Mutating an antibody Fv against the bacterial XisI protein

The target, XisI: MDTPKTYREIVKQVIGKYAKLRPSHGNIRLDTVFDEQSDRYALMQVGWNRGKRVRGNIIYITLGEGKVYVEYDGIEHGITQDLIDQGIPQNNIILEHLWEMNKILY

The starting Fv, with VH and VL each numbered sequentially: VH: QVQLVQSGAEVRKPGASVKVSCKASGDTSDDIRVSWVRQAPGQGLEWMGGINFVFGTTNYAQAFQGRVTITANESTSTAYMELSSLRSEDTAIYYCARLFDLITNSFYWGAGTLVTVSS VL: DIQMTQSPSTLSASIGDRVTITCRASEGVDILLAWYQQKPGKAPKLLIYKASTLASGAPSRFSGSGSGTDFTLTISSLQPDDFATYYCQQYFLSPYTFGGGTKLEIK

Co-folded model of the target and the binder:
């Protein structure tokens, strides 16, 4: 009853909740890709919007050494608050996408 | 497209309560988030609270904790904000902002509801 | 709570000027920083989200930069339609606080 959720369980829960939503525009499916053996967890969009193919990563998270690495976060409001609310301490969340985004912007 | 229609202007006396509604119409999908933001005359924007529909959680700014209640009726696509124990400084325009799509990059904003609290 | 400090509070500029507005967070907010434009009597309009991504429908002369605590909104060549009040908002951690605003006035 009171067993704490693992970070794996939390990450899968957060991504899984987003995967159940359907965008209001286009014919787009949200697919989870969970590789528990290597601790890689993704949400992918696949479909068509206004006659154009949509394929892309929405969320990508990896686990390692007691940390949760946010490799990509395409959610408008971000997922960090969601991860914290579900039990991952803020100090254990590493925002790797910031480094990549800074290179793109500059 | 989505349109947000807020309820009409309200006048209240100090100590009363007010409930403002925000109805969505158009091509909506599942609600993702709703936020309520207010703006007193000549002042800036103040986030009051909101609902995260993905996880079913409600959060309030500390200044409004205990006085604000934010709810929604998903069957009518209507969000509500109720503010109790009104004071004159609660006179403001109250905006709803709603997100209906994970991929889109904007909250849709209502036009605002003027609430006037006068003794 | 994360405090958002905008500067300047009022800015006078001429059409064609390059304008910069800054926003500082009291704690790191990643890139979860939005910029809004508001004209009198109107709801705020989203210009920039995720610090640097231009919102759909926003003019390309608007750009944003920054991460962590320090953020900048830039208008590359000021147009008459750009005279308004601008707000930043962090949405990293609840409560999702706004900056105090910057009123952009014609010089």
């Amino acid at each position: 009853m009171d067993t704490p959720k693992t970070y794996r369980e939390i990450v899968k829960q957060v991504i899984g909740k987003y995967a159940k939503l359907r965008p209001s525009h286009g014919n787009i499916r949200l697919d989870t890709v969970f590789d528990e053996q290597s601790d890689r967890y993704a949400l992918m969009q696949v479909g068509w919007n206004r006659g154009k193919r949509v394929r892309g990563n929405i969320i990508y998270i990896t686990l390692g050494e007691g940390k949760v690495y946010v490799e990509y976060d395409g959610i408008e409001h971000g997922i960090t608050q969601d991860l914290i609310d579900q039990g991952i301490p803020q100090n254990n969340i590493i925002l790797e996408h910031l480094w990549e985004m800074n290179k793109i912007l500059y | 497209q989505v349109q947000l229609v807020q309820s009409g202007a309200e006048v209240r006396k100090p100590g009363a309560s007010v409930k403002v509604s925000c109805k969505a119409s158009g091509d909506t999908s599942d609600d993702i988030r709703v936020s309520w933001v207010r703006q007193a005359p000549g002042q800036g924007l103040e986030w009051m609270g909101g609902i995260n529909f993905v996880f079913g959680t409600t959060n309030y700014a500390q200044a409004f904790q205990g006085r604000v209640t934010i709810t929604a009726n998903e069957s009518t696509s209507t969000a509500y904000m109720e503010l109790s124990s009104l004071r004159s400084e609660d006179t403001a325009i109250y905006y709803c902002a709603r997100l209906f799509d994970l991929i889109t990059n904007s909250f849709y904003w209502g036009a605002g509801t003027l609430v006037t609290v006068s003794s | 709570d994360i405090q958002m400090t905008q500067s300047p509070s009022t800015l006078s500029a001429s059409i064609g000027d390059r304008v910069t507005i800054t926003c500082r967070a009291s704690e790191g907010v990643d890139i979860l920083l939005a910029w809004y434009q508001q004209k009198p009597g109107k709801a705020p309009k989203l210009l920039i989200y995720k610090a640097s991504t231009l919102a759909s429908g926003a003019p390309s002369r608007f750009s944003g930069s920054g991460s962590g605590t320090d953020f900048t909104l830039t208008i590359s060549s000021l147009q008459p339609d750009d005279f308004a009040t601008y707000y930043c908002q962090q949405y990293f951690l609840s409560p999702y606080t706004f900056g105090g605003g910057t009123k952009l006035e014609i010089k």

All structures and binding outcomes here were predicted by computation, and none came from an assay.

The first variant was VH N52Q in CDR-H2, where the asparagine hydrogen-bonded to target D82. The calculation strongly disfavored it and could not place the Fv with confidence. Glutamine offers the same amide one carbon further out, so the position probably had little room for extra length.

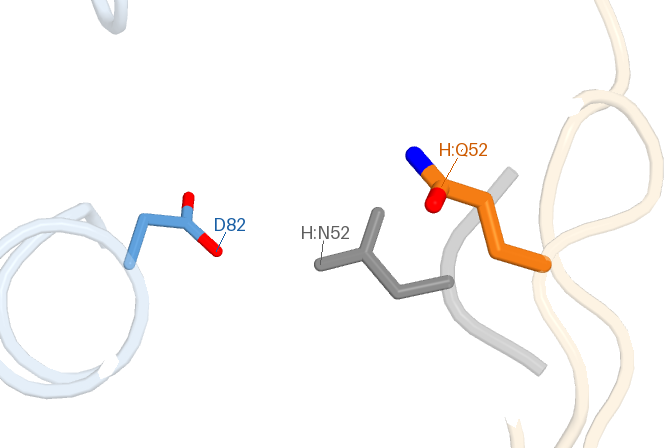
VH N52Q overlaid on the parent's pose beside target D82, with the old side chain gray, the new one orange and target residues blue. Each close-up shows one of several predicted models, with close polar atoms joined by dashes; only those that persist from model to model count as bonds in the text.

VH F55M, in the same loop, replaced a phenylalanine that lay against target V14, K17, Y18 and D82, all on helices. Predicted affinity fell sharply, and no reliable complex emerged. Methionine is hydrophobic but flexible, and presumably could not reproduce the fit of a flat, rigid phenyl ring.

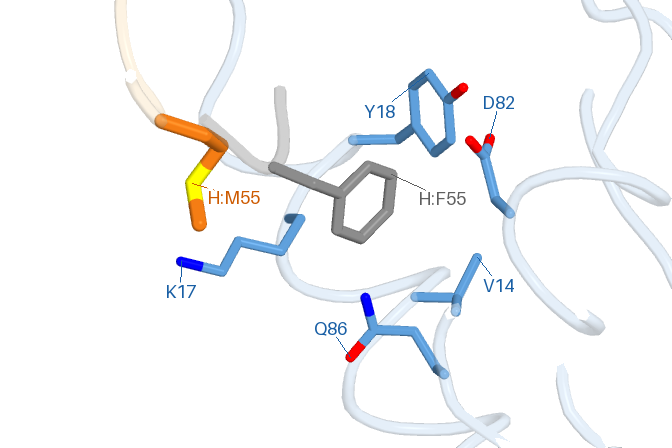
VH F55M overlaid on the parent's pose, with target V14, K17, Y18, D82 and Q86.

VH F55L was combined with VL F92L, which removed a CDR-L3 ring resting on target T80 and L95. The pair was heavily disfavored by the calculation, leaving the binding mode uncertain. Leucine may have covered too little of either surface, but the two effects could not be separated.

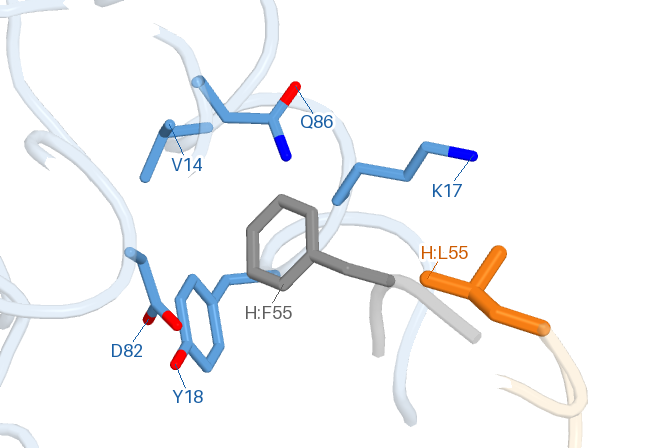
VH F55L overlaid on the parent's pose, with target V14, K17, Y18, D82 and Q86.

VL L32E changed a CDR-L1 leucine that sat against target G78. A large fall in predicted affinity followed, with no trustworthy pose. Target D73 and E76 were nearby, so repulsion between carboxylates is a plausible cause.

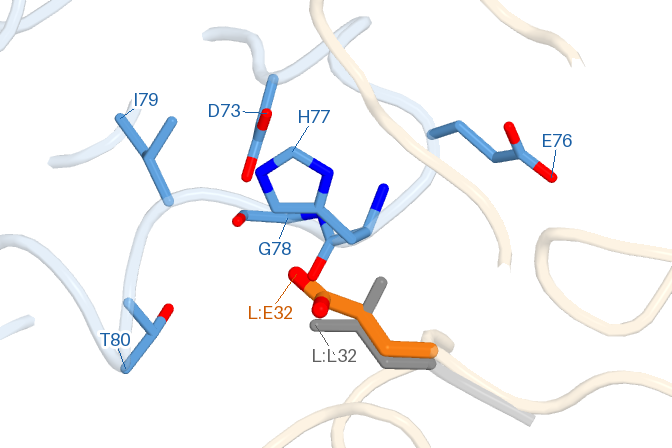
VL L32E overlaid on the parent's pose, with target D73, E76, H77, G78, I79 and T80.

VL Y96Q replaced a CDR-L3 tyrosine that only grazed target Q81. Predicted affinity rose, and this variant became the parent. The glutamine made no lasting contact with the target, but the interface shifted elsewhere. VH L102 gained a backbone-to-backbone hydrogen bond with target E76, and VL K50 settled against that residue. Meanwhile VH I32 left target L21, and VL K50 and Y91 lost their hydrogen bonds to the backbone of target D73 and E76, respectively. Removing the ring may have let the loops reseat, though this mixed exchange did not clearly explain the gain.

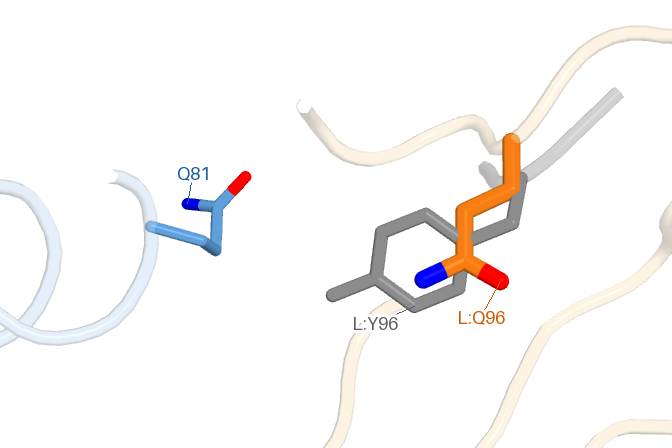
VL Y96Q with target Q81.

VL T53N altered a CDR-L2 threonine with no persistent target contact. The calculation favored it, so it was carried forward with VL Y96Q. The asparagine also stayed clear of the target, while VH F55 picked up target Q86 and VH D101 made a hydrogen bond to the backbone of target S24. Any effect was presumably indirect, since both changes were on the other chain.

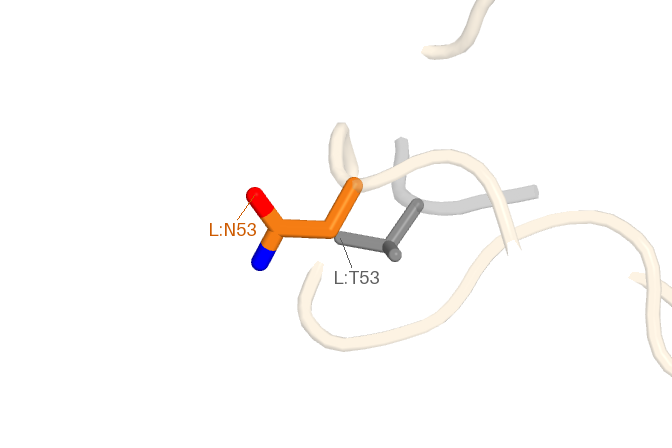
VL T53N, with no target residue close enough to be drawn.

VH T104S trimmed a CDR-H3 threonine that lightly brushed target H25 and E76. Predicted affinity was essentially unchanged, and the parent was kept. The serine still skimmed target E76, suggesting that the lost methyl group had contributed little.

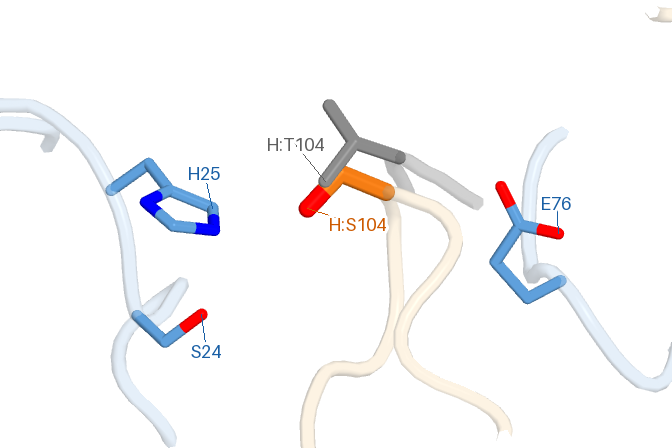
VH T104S with target S24, H25 and E76.

VH N52H put an imidazole in place of the amide bonded to target D82. It was strongly disfavored by the calculation. Yet the histidine hydrogen-bonded to target Y18 and H77 as well as D82, while neighboring VH V54 lost its contact with target L21. The added bonds evidently did not guarantee a better fit. As with glutamine, a larger side chain may have crowded a site suited to asparagine.

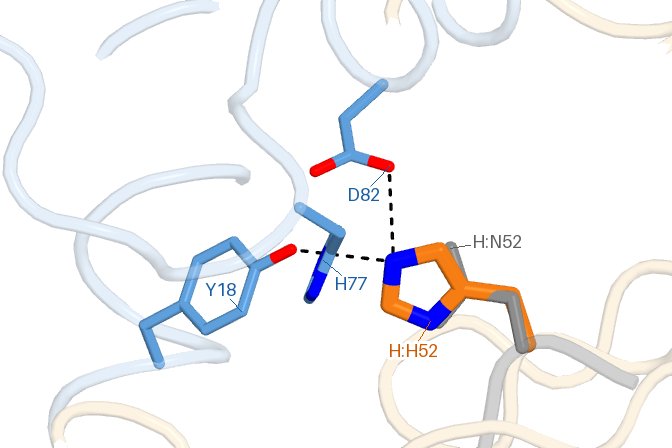
VH N52H with target Y18, H77 and D82.

VL L93M swapped a CDR-L3 leucine that leaned on target Q81. Predicted affinity dropped steeply, and the placement of the Fv became unreliable. The two side chains are similar in size and hydrophobicity, so leucine's compact, branched shape may have been what suited this helix.

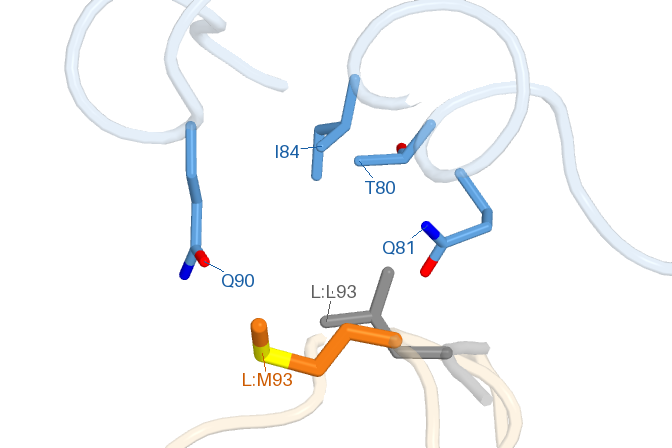
VL L93M with target T80, Q81, I84 and Q90.

VH F55N came together with VH D101M. The phenylalanine now covered target V14, K17, Y18, D82 and Q86, while the CDR-H3 aspartate lay against target S24 and hydrogen-bonded to its side chain and backbone. The calculation disfavored the pair by a wide margin and gave no dependable pose. A small polar residue had replaced a packing ring, and a nonpolar one had replaced a hydrogen-bond acceptor. Either could have been responsible.

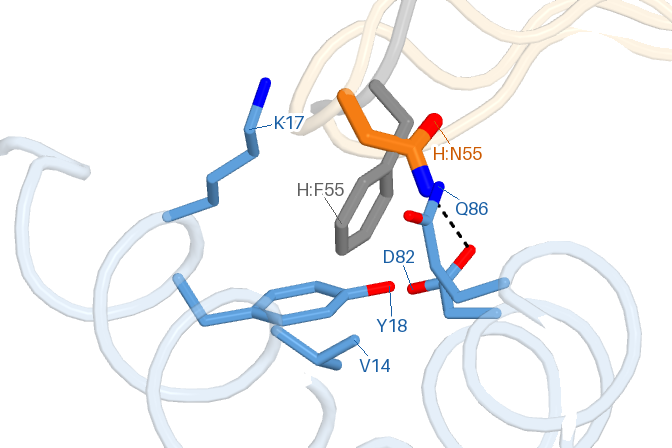
VH F55N with target V14, K17, Y18, D82 and Q86.

VH F55Y kept the ring that lay on those same target helices and added a hydroxyl. Predicted affinity fell a long way, again without a credible complex. Aromatic character alone was apparently insufficient. The hydroxyl may have lacked space or a partner, and together with the methionine result this pointed to a close fit around phenylalanine itself.

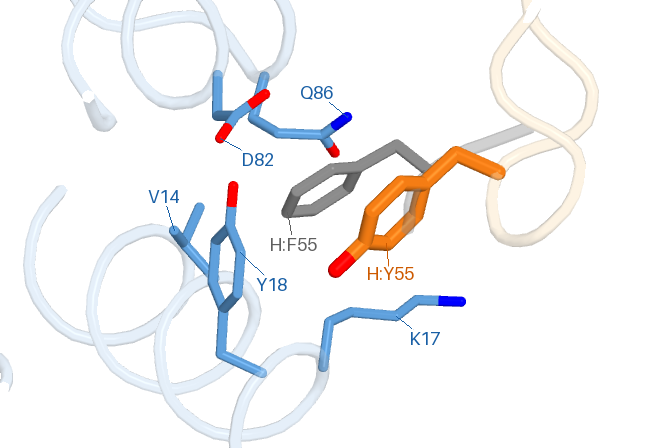
VH F55Y overlaid on the parent's pose, with target V14, K17, Y18, D82 and Q86.

VH R33V and VH F107A were made together. The CDR-H1 arginine rested on target H77, and in the starting design it had also formed a salt bridge with target D82. The CDR-H3 phenylalanine had only marginal contact with target E76. This variant was heavily disfavored by the calculation, and its pose was unresolved. Losing a long, positive side chain near an acidic surface could have hurt, as could losing a ring that perhaps supported CDR-H3. Neither mutation was tested alone.

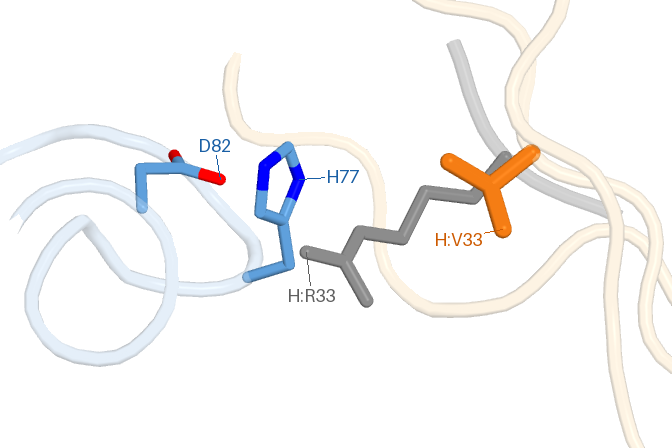
VH R33V overlaid on the parent's pose, with target H77 and D82.

VH V54W enlarged a CDR-H2 valine that nestled against target K17, Y18 and L21. The result was a large drop in predicted affinity. Tryptophan still reached target K17 and L21, but no longer Y18. VH F55 also lost target Q86, and the hydrogen bonds from VH D101 and L102 to the backbone of target S24 and E76 disappeared. The bulky indole probably pushed VH away from its earlier seat.

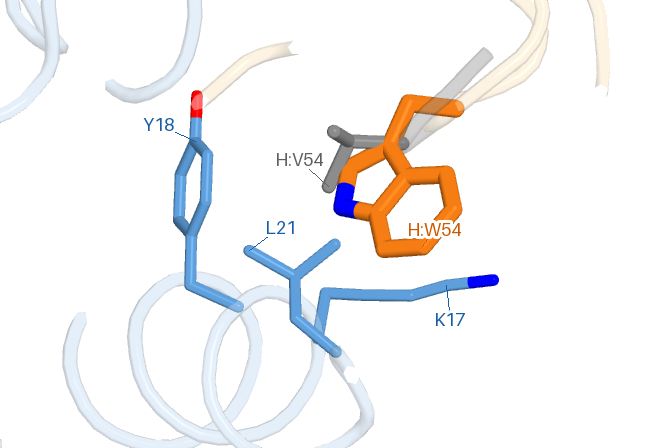
VH V54W with target K17, Y18 and L21.

VL I31D put a charge on a CDR-L1 position that had made only glancing contact with target L98. The calculation strongly disfavored it and found no convincing arrangement of the complex. So light a contact hardly explained the size of the fall. A carboxylate beside a leucine, and next to VL D30, may have been costly or may have disturbed the loop.

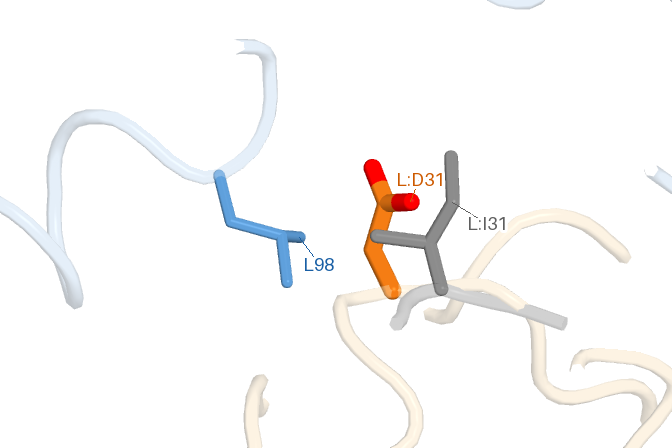
VL I31D overlaid on the parent's pose, with target L98.

VL L93Y exchanged the leucine against target Q81 for a large aromatic residue. Predicted affinity fell markedly, with no well-defined pose. Since both a flexible chain and a ring had fared poorly here, the likeliest reading was again a preference for leucine's shape.

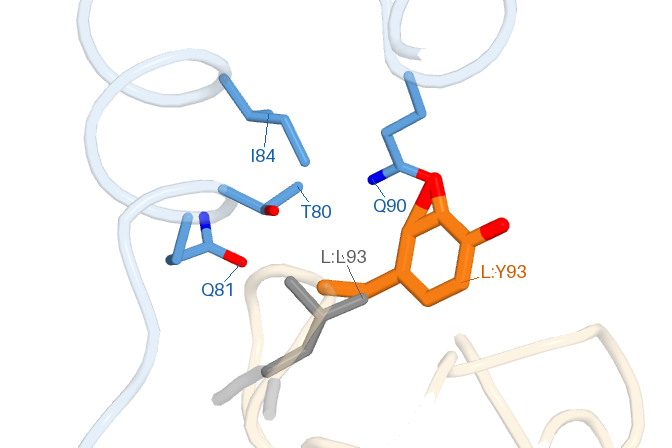
VL L93Y with target T80, Q81, I84 and Q90.

VH L102I was paired with VL L32R. The CDR-H3 leucine sat among target Y18, L21 and I75, with its backbone bonded to that of target E76, and the VL leucine now touched target H77. The calculation favored the pair, which became the parent. Isoleucine kept the same contacts. Arginine lay along target H77 and G78, formed a salt bridge with target D73, and hydrogen-bonded to the backbone of target D73, I75 and E76. VL K50 gained a salt bridge and VL Y91 a hydrogen bond, both with target E76. In exchange, contacts were lost between VH V54 and target L21, VH F55 and target Q86, and VL Y49 and target E76. A guanidinium suits an acidic loop with exposed carbonyls, which would also fit the poor result for glutamate at this position. Still, neither mutation was isolated, so the gain belonged to the pair.

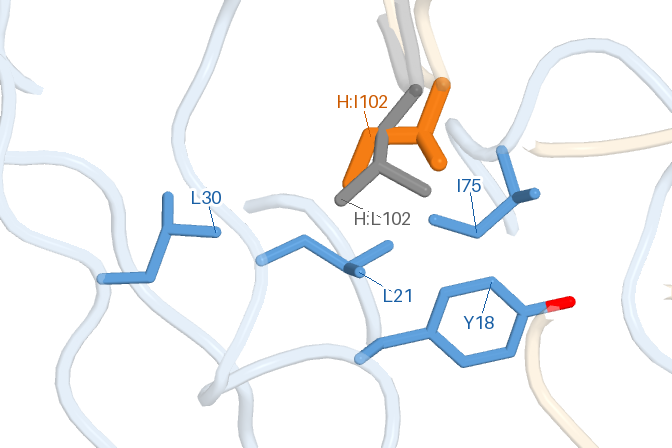
VH L102I with target Y18, L21, L30 and I75.

That variant was the best overall, carrying VH L102I and VL L32R, T53N and Y96Q. Its predicted affinity was far above that of the starting Fv, although confidence in the modelled interface was only moderate.

The final sequences: VH: QVQLVQSGAEVRKPGASVKVSCKASGDTSDDIRVSWVRQAPGQGLEWMGGINFVFGTTNYAQAFQGRVTITANESTSTAYMELSSLRSEDTAIYYCARLFDIITNSFYWGAGTLVTVSS VL: DIQMTQSPSTLSASIGDRVTITCRASEGVDIRLAWYQQKPGKAPKLLIYKASNLASGAPSRFSGSGSGTDFTLTISSLQPDDFATYYCQQYFLSPQTFGGGTKLEIK

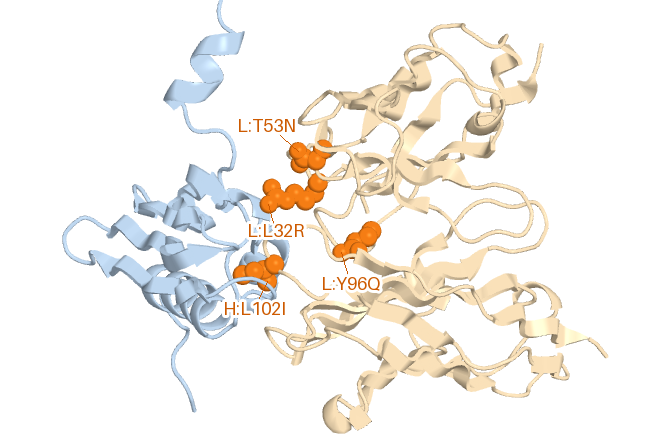
The whole final complex, with the target pale blue, the binder pale orange and the side chains that differ from the start as orange spheres.

On the target helices around V14, K17, Y18 and D82, the predictions favored a closely fitted CDR-H2: asparagine at VH 52 to bond with D82, a small hydrophobic residue at VH 54 and phenylalanine at VH 55. Target Y18, L21 and I75 accommodated a branched aliphatic residue at VH 102, either leucine or isoleucine. Along target D73 to G78, the best model used positive and hydrogen-bonding side chains, namely VL R32, K50 and Y91, with VH R33 against target H77. Leucine was preferred at VL 93, beside target T80 and Q81. VL F92 on target T80 and L95, and VH D101 on target S24, also held the modelled interface, though like VH R33 they were only changed in pairs.

The predictions argued against acidic residues at VL 31 and 32, extra bulk at VH 52 and 54, and even conservative replacements for VH F55 or VL L93. They tolerated serine at VH 104, and favored asparagine at VL 53 and glutamine at VL 96, so positions with little or no direct target contact were also worth exploring.